# Designing a nanobody against a bacterial DUF1844 domain-containing protein

Target, the DUF1844 domain-containing protein: MTDQPTTIDFSTFIFSLGSSALIYLGATPNPQTQKMEKNLDAARQNIEILDLLKEKTKGNLTEDEQKLMDNLLHSLRMNYVEAKNKEETKK

Starting nanobody, numbered sequentially along its chain: QLQLVESGGGLVQAGGSMRLSCAASGSIINAVMGWHRQAPGKQRELVAAILLDLTRYDDSVKGRFTISRDNTKNTVYLQMNSLKVEDTAVYYCARLDALPGPRYYWGQGTQVTVSS

The predicted pose of the binder on its target:
């Protein structure tokens, strides 16, 4: 397998941040280490980065990029709330 | 080591359909998976990507191509309908790992040739 750089567009960039957040939510293992890396603070931080990007790109996204950003943030927020509730229930 | 193995390419008439498969050696859940293509003399370009049930398509293939996945088989698909001669390219399965930083992993590619 060759690891070759390719051009990253905005949609791919936010997908990578979303993937990182999902891994930190602890639903699946980190694909490179094969270990569960649950860290709700890191997941929240990635979601906050996406929120910041949404604000800083306001008025500069295509319609498709805007829809993708909004849908990704919605999905991540729902997953974060679910993960946070599970932690609180166990306490 | 992560391996991506594409299959399903070949020769097809314009207007026809073809489905590509990409078998991954490990879990694809919560990973960014995608298809890129490279025509002779051109740069490799993104065709489609998927994360969870969210998809992104290049404008040239919207409405004609569908990316999907089967997490239990660790397999990603590209359904290509209404094929055009300009879709002729080598198609590469791709995985973008986010941690510790963004890194692409590529398959060896499968040739798709669309004849008029």
């Amino acid at each position: 397998m060759t690891d070759q750089p390719t051009t990253i567009d905005f949609s791919t960039f936010i997908f990578s941040l979303g993937s990182s957040a999902l891994i930190y939510l602890g639903a699946t293992p980190n694909p490179q280490t094969q270990k569960m890396e649950k860290n709700l603070d890191a997941a929240r931080q990635n979601i906050e980065i996406l929120d910041l990007l949404k604000e800083k790109t306001k008025g500069n996204l295509t319609e498709d990029e805007q829809k993708l950003m909004d849908n990704l943030l919605h999905s991540l927020r729902m997953n974060y709330v679910e993960a946070k509730n599970k932690e609180e229930t166990k306490k | 080591q992560l391996q991506l193995v594409e299959s399903g390419g070949g020769l097809v008439q314009a207007g026809g359909s073809m489905r590509l498969s990409c078998a991954a050696s490990g879990s694809i859940i919560n990973a960014v998976m995608g298809w890129h293509r490279q025509a002779p003399g051109k740069q490799r370009e993104l065709v489609a990507a998927i994360l969870l049930d969210l998809t992104r398509y290049d404008d040239s293939v919207k409405g004609r191509f569908t990316i999907s996945r089967d997490n239990t088989k660790n397999t990603v698909y590209l359904q290509m309908n209404s094929l055009k001669v300009e879709d002729t390219a080598v198609y590469y399965c791709a995985r973008l790992d986010a941690l510790p930083g963004p890194r692409y992993y590529w398959g060896q590619g499968t040739q798709v040739t669309v004849s008029s």

All structures and outcomes here are computed predictions, and none has been confirmed by experiment.

## Round 1

Does A49→Q/Y104→N in the binder compromise binding relative to the starting design?

No, predicted binding improves, and both replacements are kept. In CDR2, Q49 still touches target F15, and its longer, polar side chain adds a hydrogen bond to target T12. In CDR3, N104 meets target T6 as tyrosine did. The new bond may help, but neither replacement is tested alone.

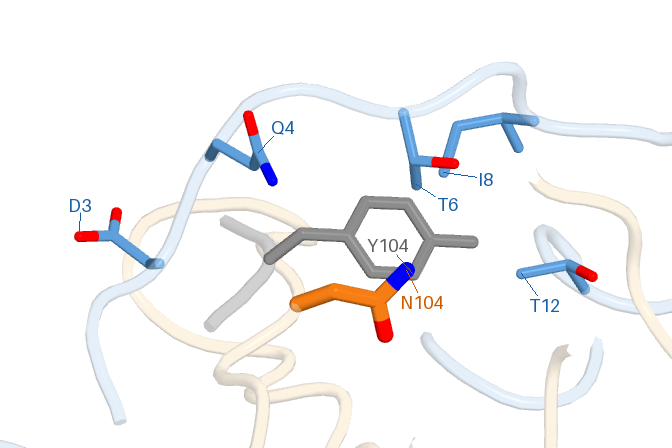
Y104→N near target D3, Q4, T6, I8 and T12, with the old side chain gray, the new one orange and target residues blue. In every panel, a dashed line is a polar contact in that particular model; the discussion ignores those that don't recur across predictions.

## Round 2

Judge the L99→G/N104→Y variant: does binding drop?

No, it is predicted to climb, and both CDR3 replacements carry forward. Binder position 99 trades contacts with target I23 and N30 for backbone hydrogen bonding to target S16, perhaps through glycine's flexibility. The restored Y104 reaches target I8 as well as T6. Either could supply the gain.

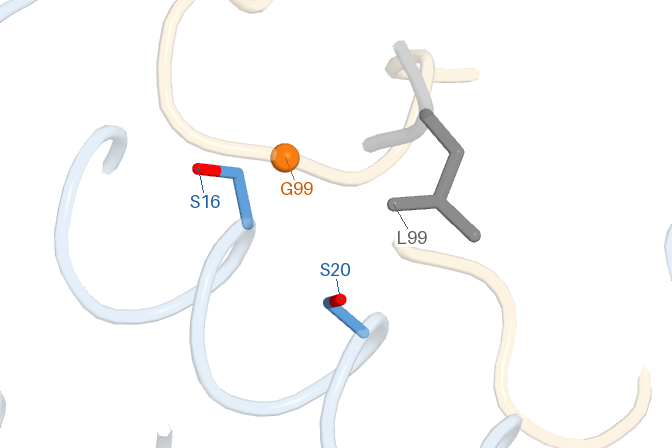
L99→G near target S16 and S20, with the old binder laid onto the new pose.

## Round 3

Does N30→L hurt or help binding?

It hurts predicted binding, so N30 stays in CDR1. Leucine preserves the backbone hydrogen bond to target S19 and the contact with L22, and also reaches target I23 and T28. These added contacts do not explain the decline.

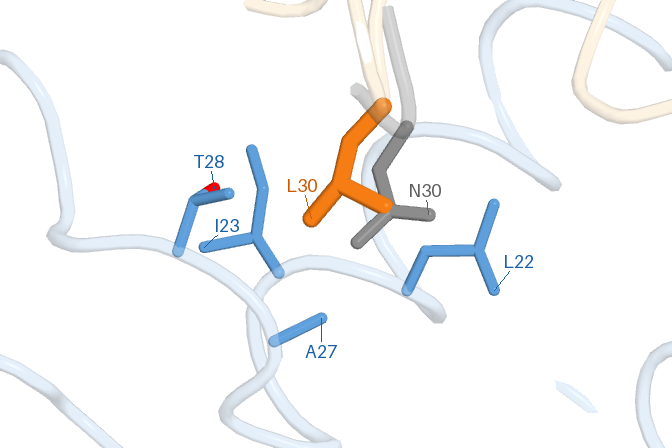
N30→L near target L22, I23, A27 and T28.

## Round 4

True or false: with Y105→R, the binder falls behind the best design so far?

False; it is expected to bind better, and R105 is adopted. This CDR3 tyrosine only grazed target Q32, and arginine has no lasting partner. Elsewhere, binder R44 meets target Q4 and binder D97 meets target Q32, while binder A98 leaves target S19 and S20. The benefit may be indirect.

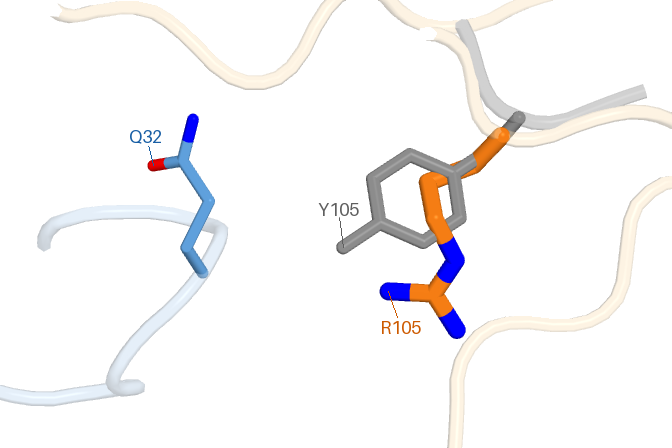
Y105→R near target Q32.

## Round 5

Does R56→S compromise binding relative to the best design so far?

Yes, modelled binding weakens, and R56 remains. This CDR2 arginine forms a salt bridge with target D9, hydrogen bonds to T12 and rests against S11 and F15. Serine keeps only the F15 contact, probably because it lacks the reach and positive charge.

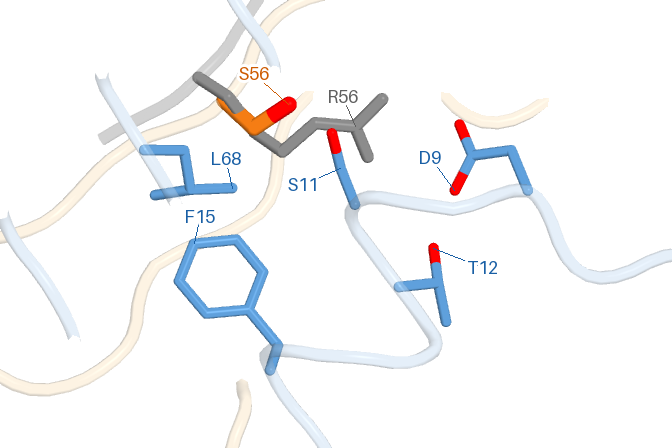
R56→S near target D9, S11, T12, F15 and L68.

## Round 6

Consider L52→W/D97→S: does binding drop?

Yes, predicted binding drops, and the pair is discarded. In CDR2, W52 retains target L22 and adds N79. In CDR3, S97 loses aspartate's contact with target Q32 and only brushes S16. Although binder A98 and G99 gain contacts, the design suffers, and the cost cannot be assigned to either replacement.

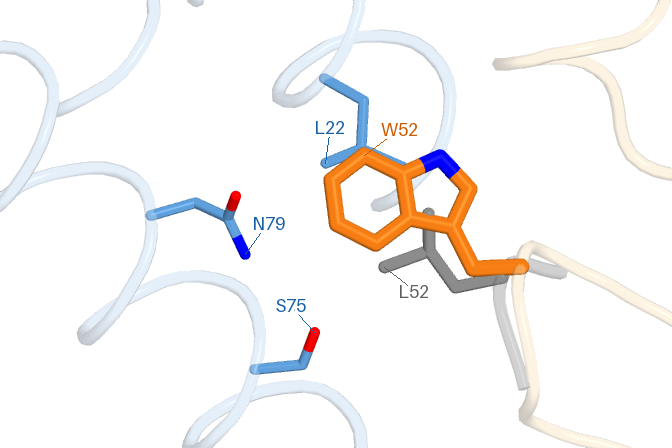
L52→W near target L22, S75 and N79.

## Round 7

Does I29→T hurt or help?

Neither: predicted binding is about the same, and I29 stays. Both side chains lie against target T28, suggesting that this CDR1 position tolerates a smaller, more polar branched residue.

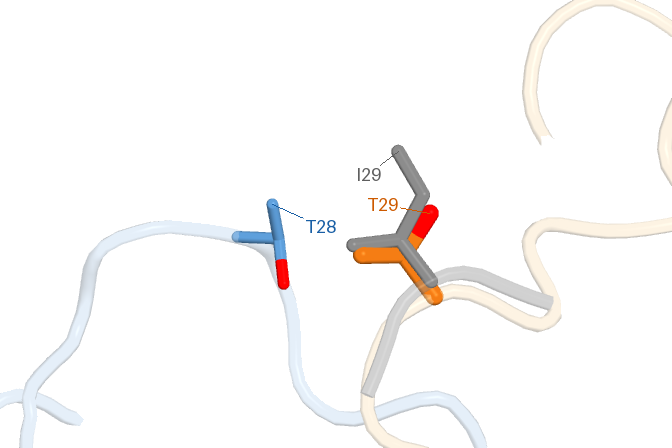
I29→T beside target T28.

## Round 8

True or false: L51→D/R95→F binds less well than the best design so far?

True, by a large predicted margin, and neither replacement is kept. In CDR2, L51 fits against target F15, G18, S19 and L22, whereas aspartate touches only F15. In CDR3, position 95 shifts from target P31 to Q32. A charge on that largely nonpolar helix face is a plausible cause, though F95 may contribute.

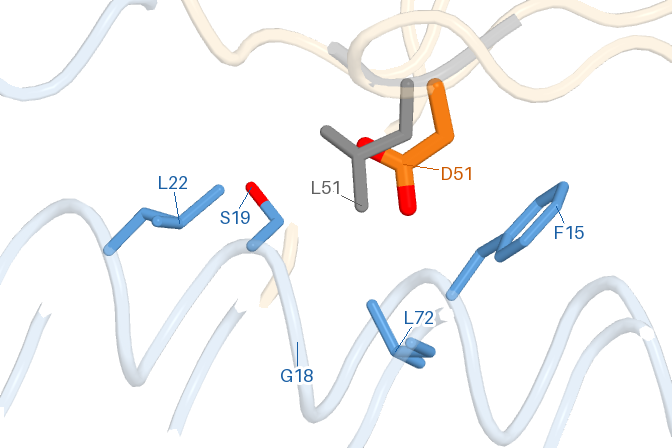
L51→D near target F15, G18, S19, L22 and L72.

## Round 9

Does L51→S alone compromise binding?

Yes, predicted binding falls sharply, so L51 stays. Serine also touches only target F15, losing G18, S19 and L22, and CDR1 contacts rearrange. Since serine is uncharged, losing leucine's hydrophobic bulk appears sufficient to do serious harm.

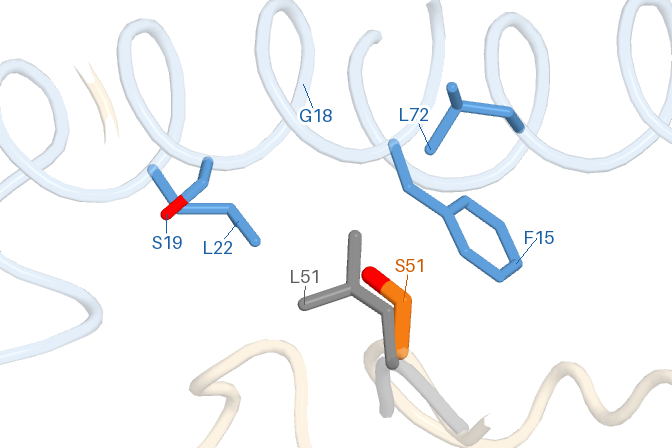
L51→S near target F15, G18, S19, L22 and L72.

## Round 10

Judge the V32→F variant: does binding drop?

No, computed binding climbs, and F32 joins the design. Valine at this CDR1 position reached only target F15; the ring also covers S16 and S19, probably filling space along the helix. Nearby, binder N30 leaves target S19 and L22 to hydrogen bond with the A27 backbone. Binder I29 and R95 gain hydrogen bonds to the same target loop.

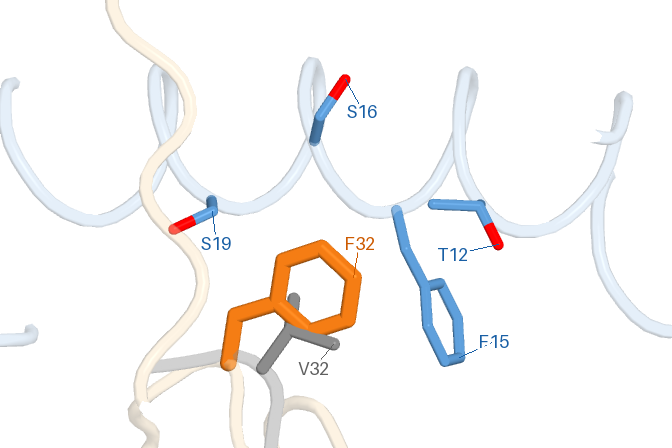
V32→F near target T12, F15, S16 and S19.

## Round 11

Does L54→T hurt or help binding?

It hurts in the prediction, and L54 is retained. This CDR2 leucine spans target F15, N71 and L72, while threonine reaches only F15. A longer nonpolar side chain seems better able to bridge these two helical segments.

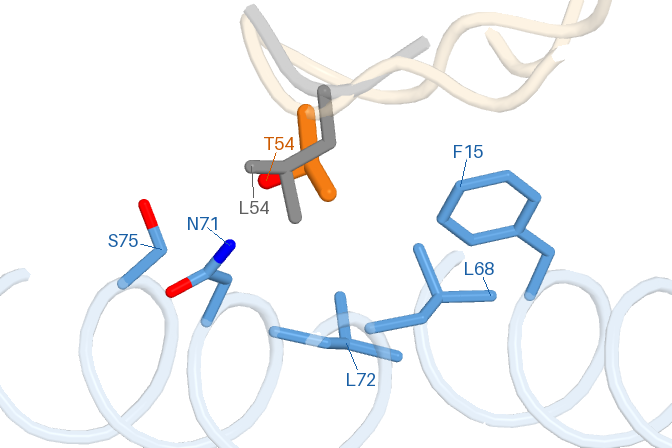
L54→T near target F15, L68, N71, L72 and S75.

## Round 12

True or false: R103→T weakens binding?

False; it is predicted to bind about as well, and the design keeps R103. This CDR3 arginine only skims target Q32, and threonine finds no steady partner, which fits a peripheral position. Binder Y104 loses its hydrogen bond to target T6 without evident cost.

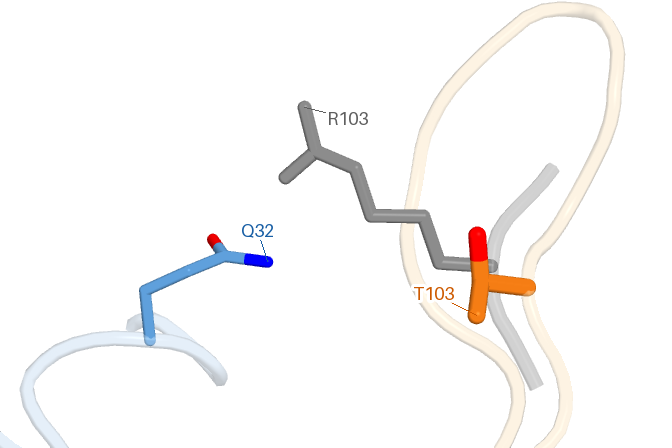
R103→T near target Q32.

## Round 13

Does F32→V/Q49→A compromise binding relative to the best design so far?

Yes, predicted binding is far worse, so F32 and Q49 stay. Both starting residues still touch target F15, but valine gives up target S16 and S19, and alanine cannot hydrogen bond to T12. The loop hydrogen bonds from round 10 also disappear. The loss exceeds that round's gain, hinting that Q49 matters too.

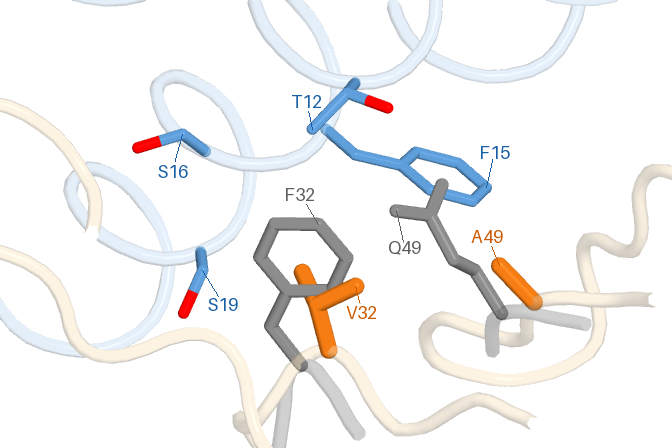
F32→V/Q49→A near target T12, F15, S16 and S19.

## Round 14

Consider F32→H/A98→W: does binding drop?

Yes, modelled binding drops, and both are set aside. The more polar H32 holds target F15 but loses S16 and S19. In CDR3, alanine sat against target S19 and S20, whereas bulky W98 scarcely reaches S16. Binder R56 also loses its bonds to target D9 and T12. Either replacement could be disturbing the fit.

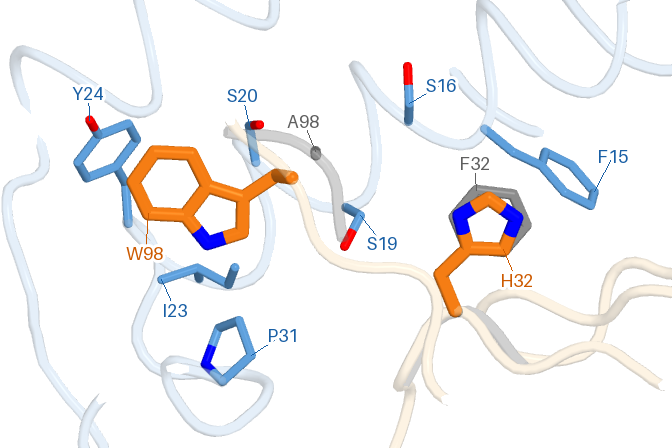
F32→H/A98→W near target F15, S16, S19, S20, I23, Y24 and P31.

## Round 15

Does S27→N hurt or help?

Neither, as predicted binding holds steady, and S27 remains. This CDR1 serine lightly touches target P29 and Q34. Asparagine settles more firmly against P29, but losses elsewhere, including binder R56's hydrogen bond to target T12, may offset that.

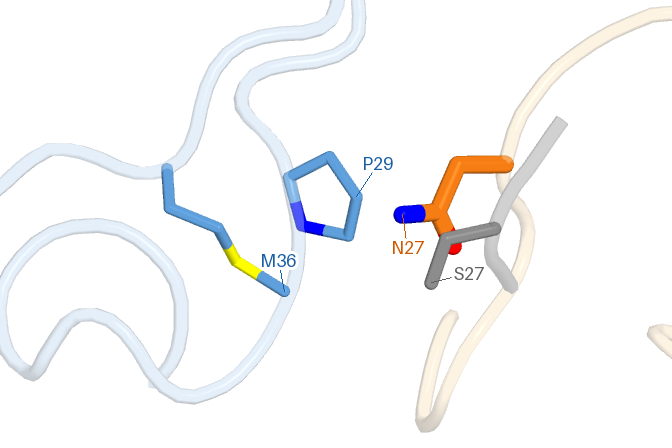
S27→N near target P29 and M36.

## Round 16

True or false: N30→L, now alongside F32 and R105, binds less well than the best design so far?

True, far less well in the prediction, and N30 again stays. Leucine touches target L22, A27 and T28 but cannot make asparagine's hydrogen bond to the A27 backbone. Binder R95 also loses its bond to target P29. Asparagine lacked its A27 bond in round 3, which may explain the larger penalty now.

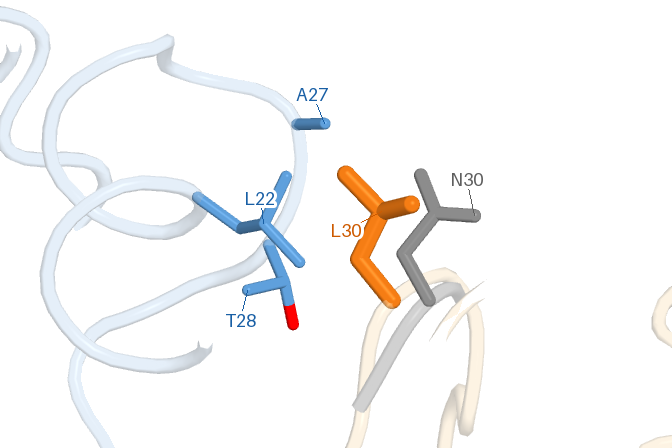
N30→L near target L22, A27 and T28.

## Round 17

Does A31→Y compromise binding?

Yes, expected binding falls greatly, so A31 is kept. This CDR1 alanine hardly meets target T28. Tyrosine leans on target P29, but binder F32 loses target S19, and binder R56 and R95 lose hydrogen bonds to target T12 and P29, respectively. The large ring may displace its neighbours.

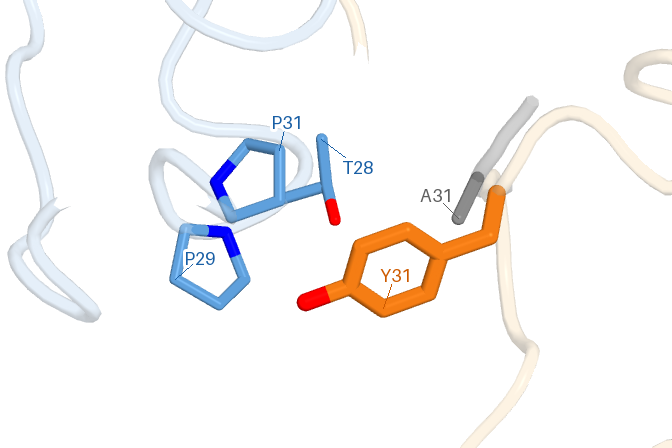
A31→Y near target T28, P29 and P31.

## Round 18

Judge the L51→D/L52→I variant: does binding drop?

Yes, predicted binding drops steeply, and both leucines stay. Binder I52 preserves the contact with target L22, but D51 loses G18, S19 and L22 and only grazes F15. Binder Q49 and L54 lose contacts too. Given rounds 8 and 9, position 51 is the likelier cause, though I52 is untested alone.

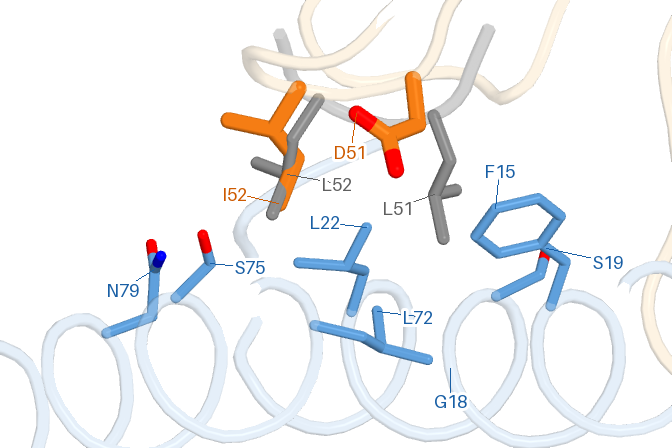
L51→D/L52→I near target F15, G18, S19, L22, L72, S75 and N79.

## Which design comes out best?

The round 10 design, carrying V32→F/A49→Q/L99→G/Y105→R, is predicted to bind far better than the start, with a confidently modelled interface.

Its sequence: QLQLVESGGGLVQAGGSMRLSCAASGSIINAFMGWHRQAPGKQRELVAQILLDLTRYDDSVKGRFTISRDNTKNTVYLQMNSLKVEDTAVYYCARLDAGPGPRYRWGQGTQVTVSS

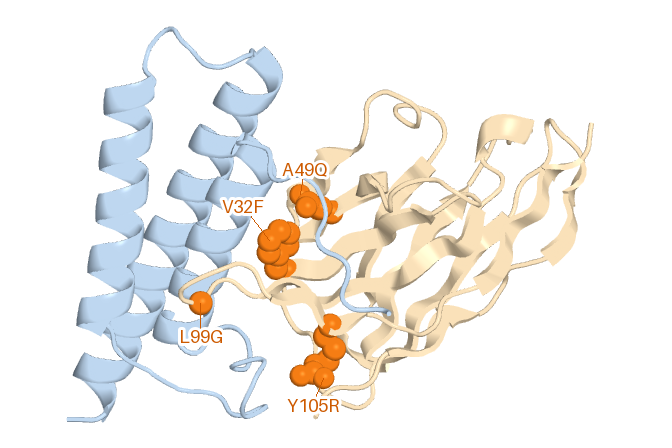
The final complex, with the target pale blue, the binder pale orange and side chains that differ from the start as orange spheres.

## What does this target want from a binder?

The predictions favor hydrophobic coverage of the target helix from F15 to L22: leucine at binder position 51 above all, phenylalanine at 32, and leucine at 54 reaching across to target N71 and L72.

Around that patch, they favor matched polar partners. Binder R56 pairs with target D9 and T12, binder N30 with the target A27 backbone, and binder Q49, on less direct evidence, with target T12. In CDR3, R105 helps for unclear reasons, and G99 appears only in a combined improvement. Binder positions 27, 29 and 103 tolerate the replacements tried.

The predictions argue against small polar or acidic residues at binder position 51, shorter side chains at 54 or 56, leucine at 30, and a bulky ring at 31 or possibly 98. Added contacts alone do not ensure a predicted gain, especially when existing hydrogen bonds are lost.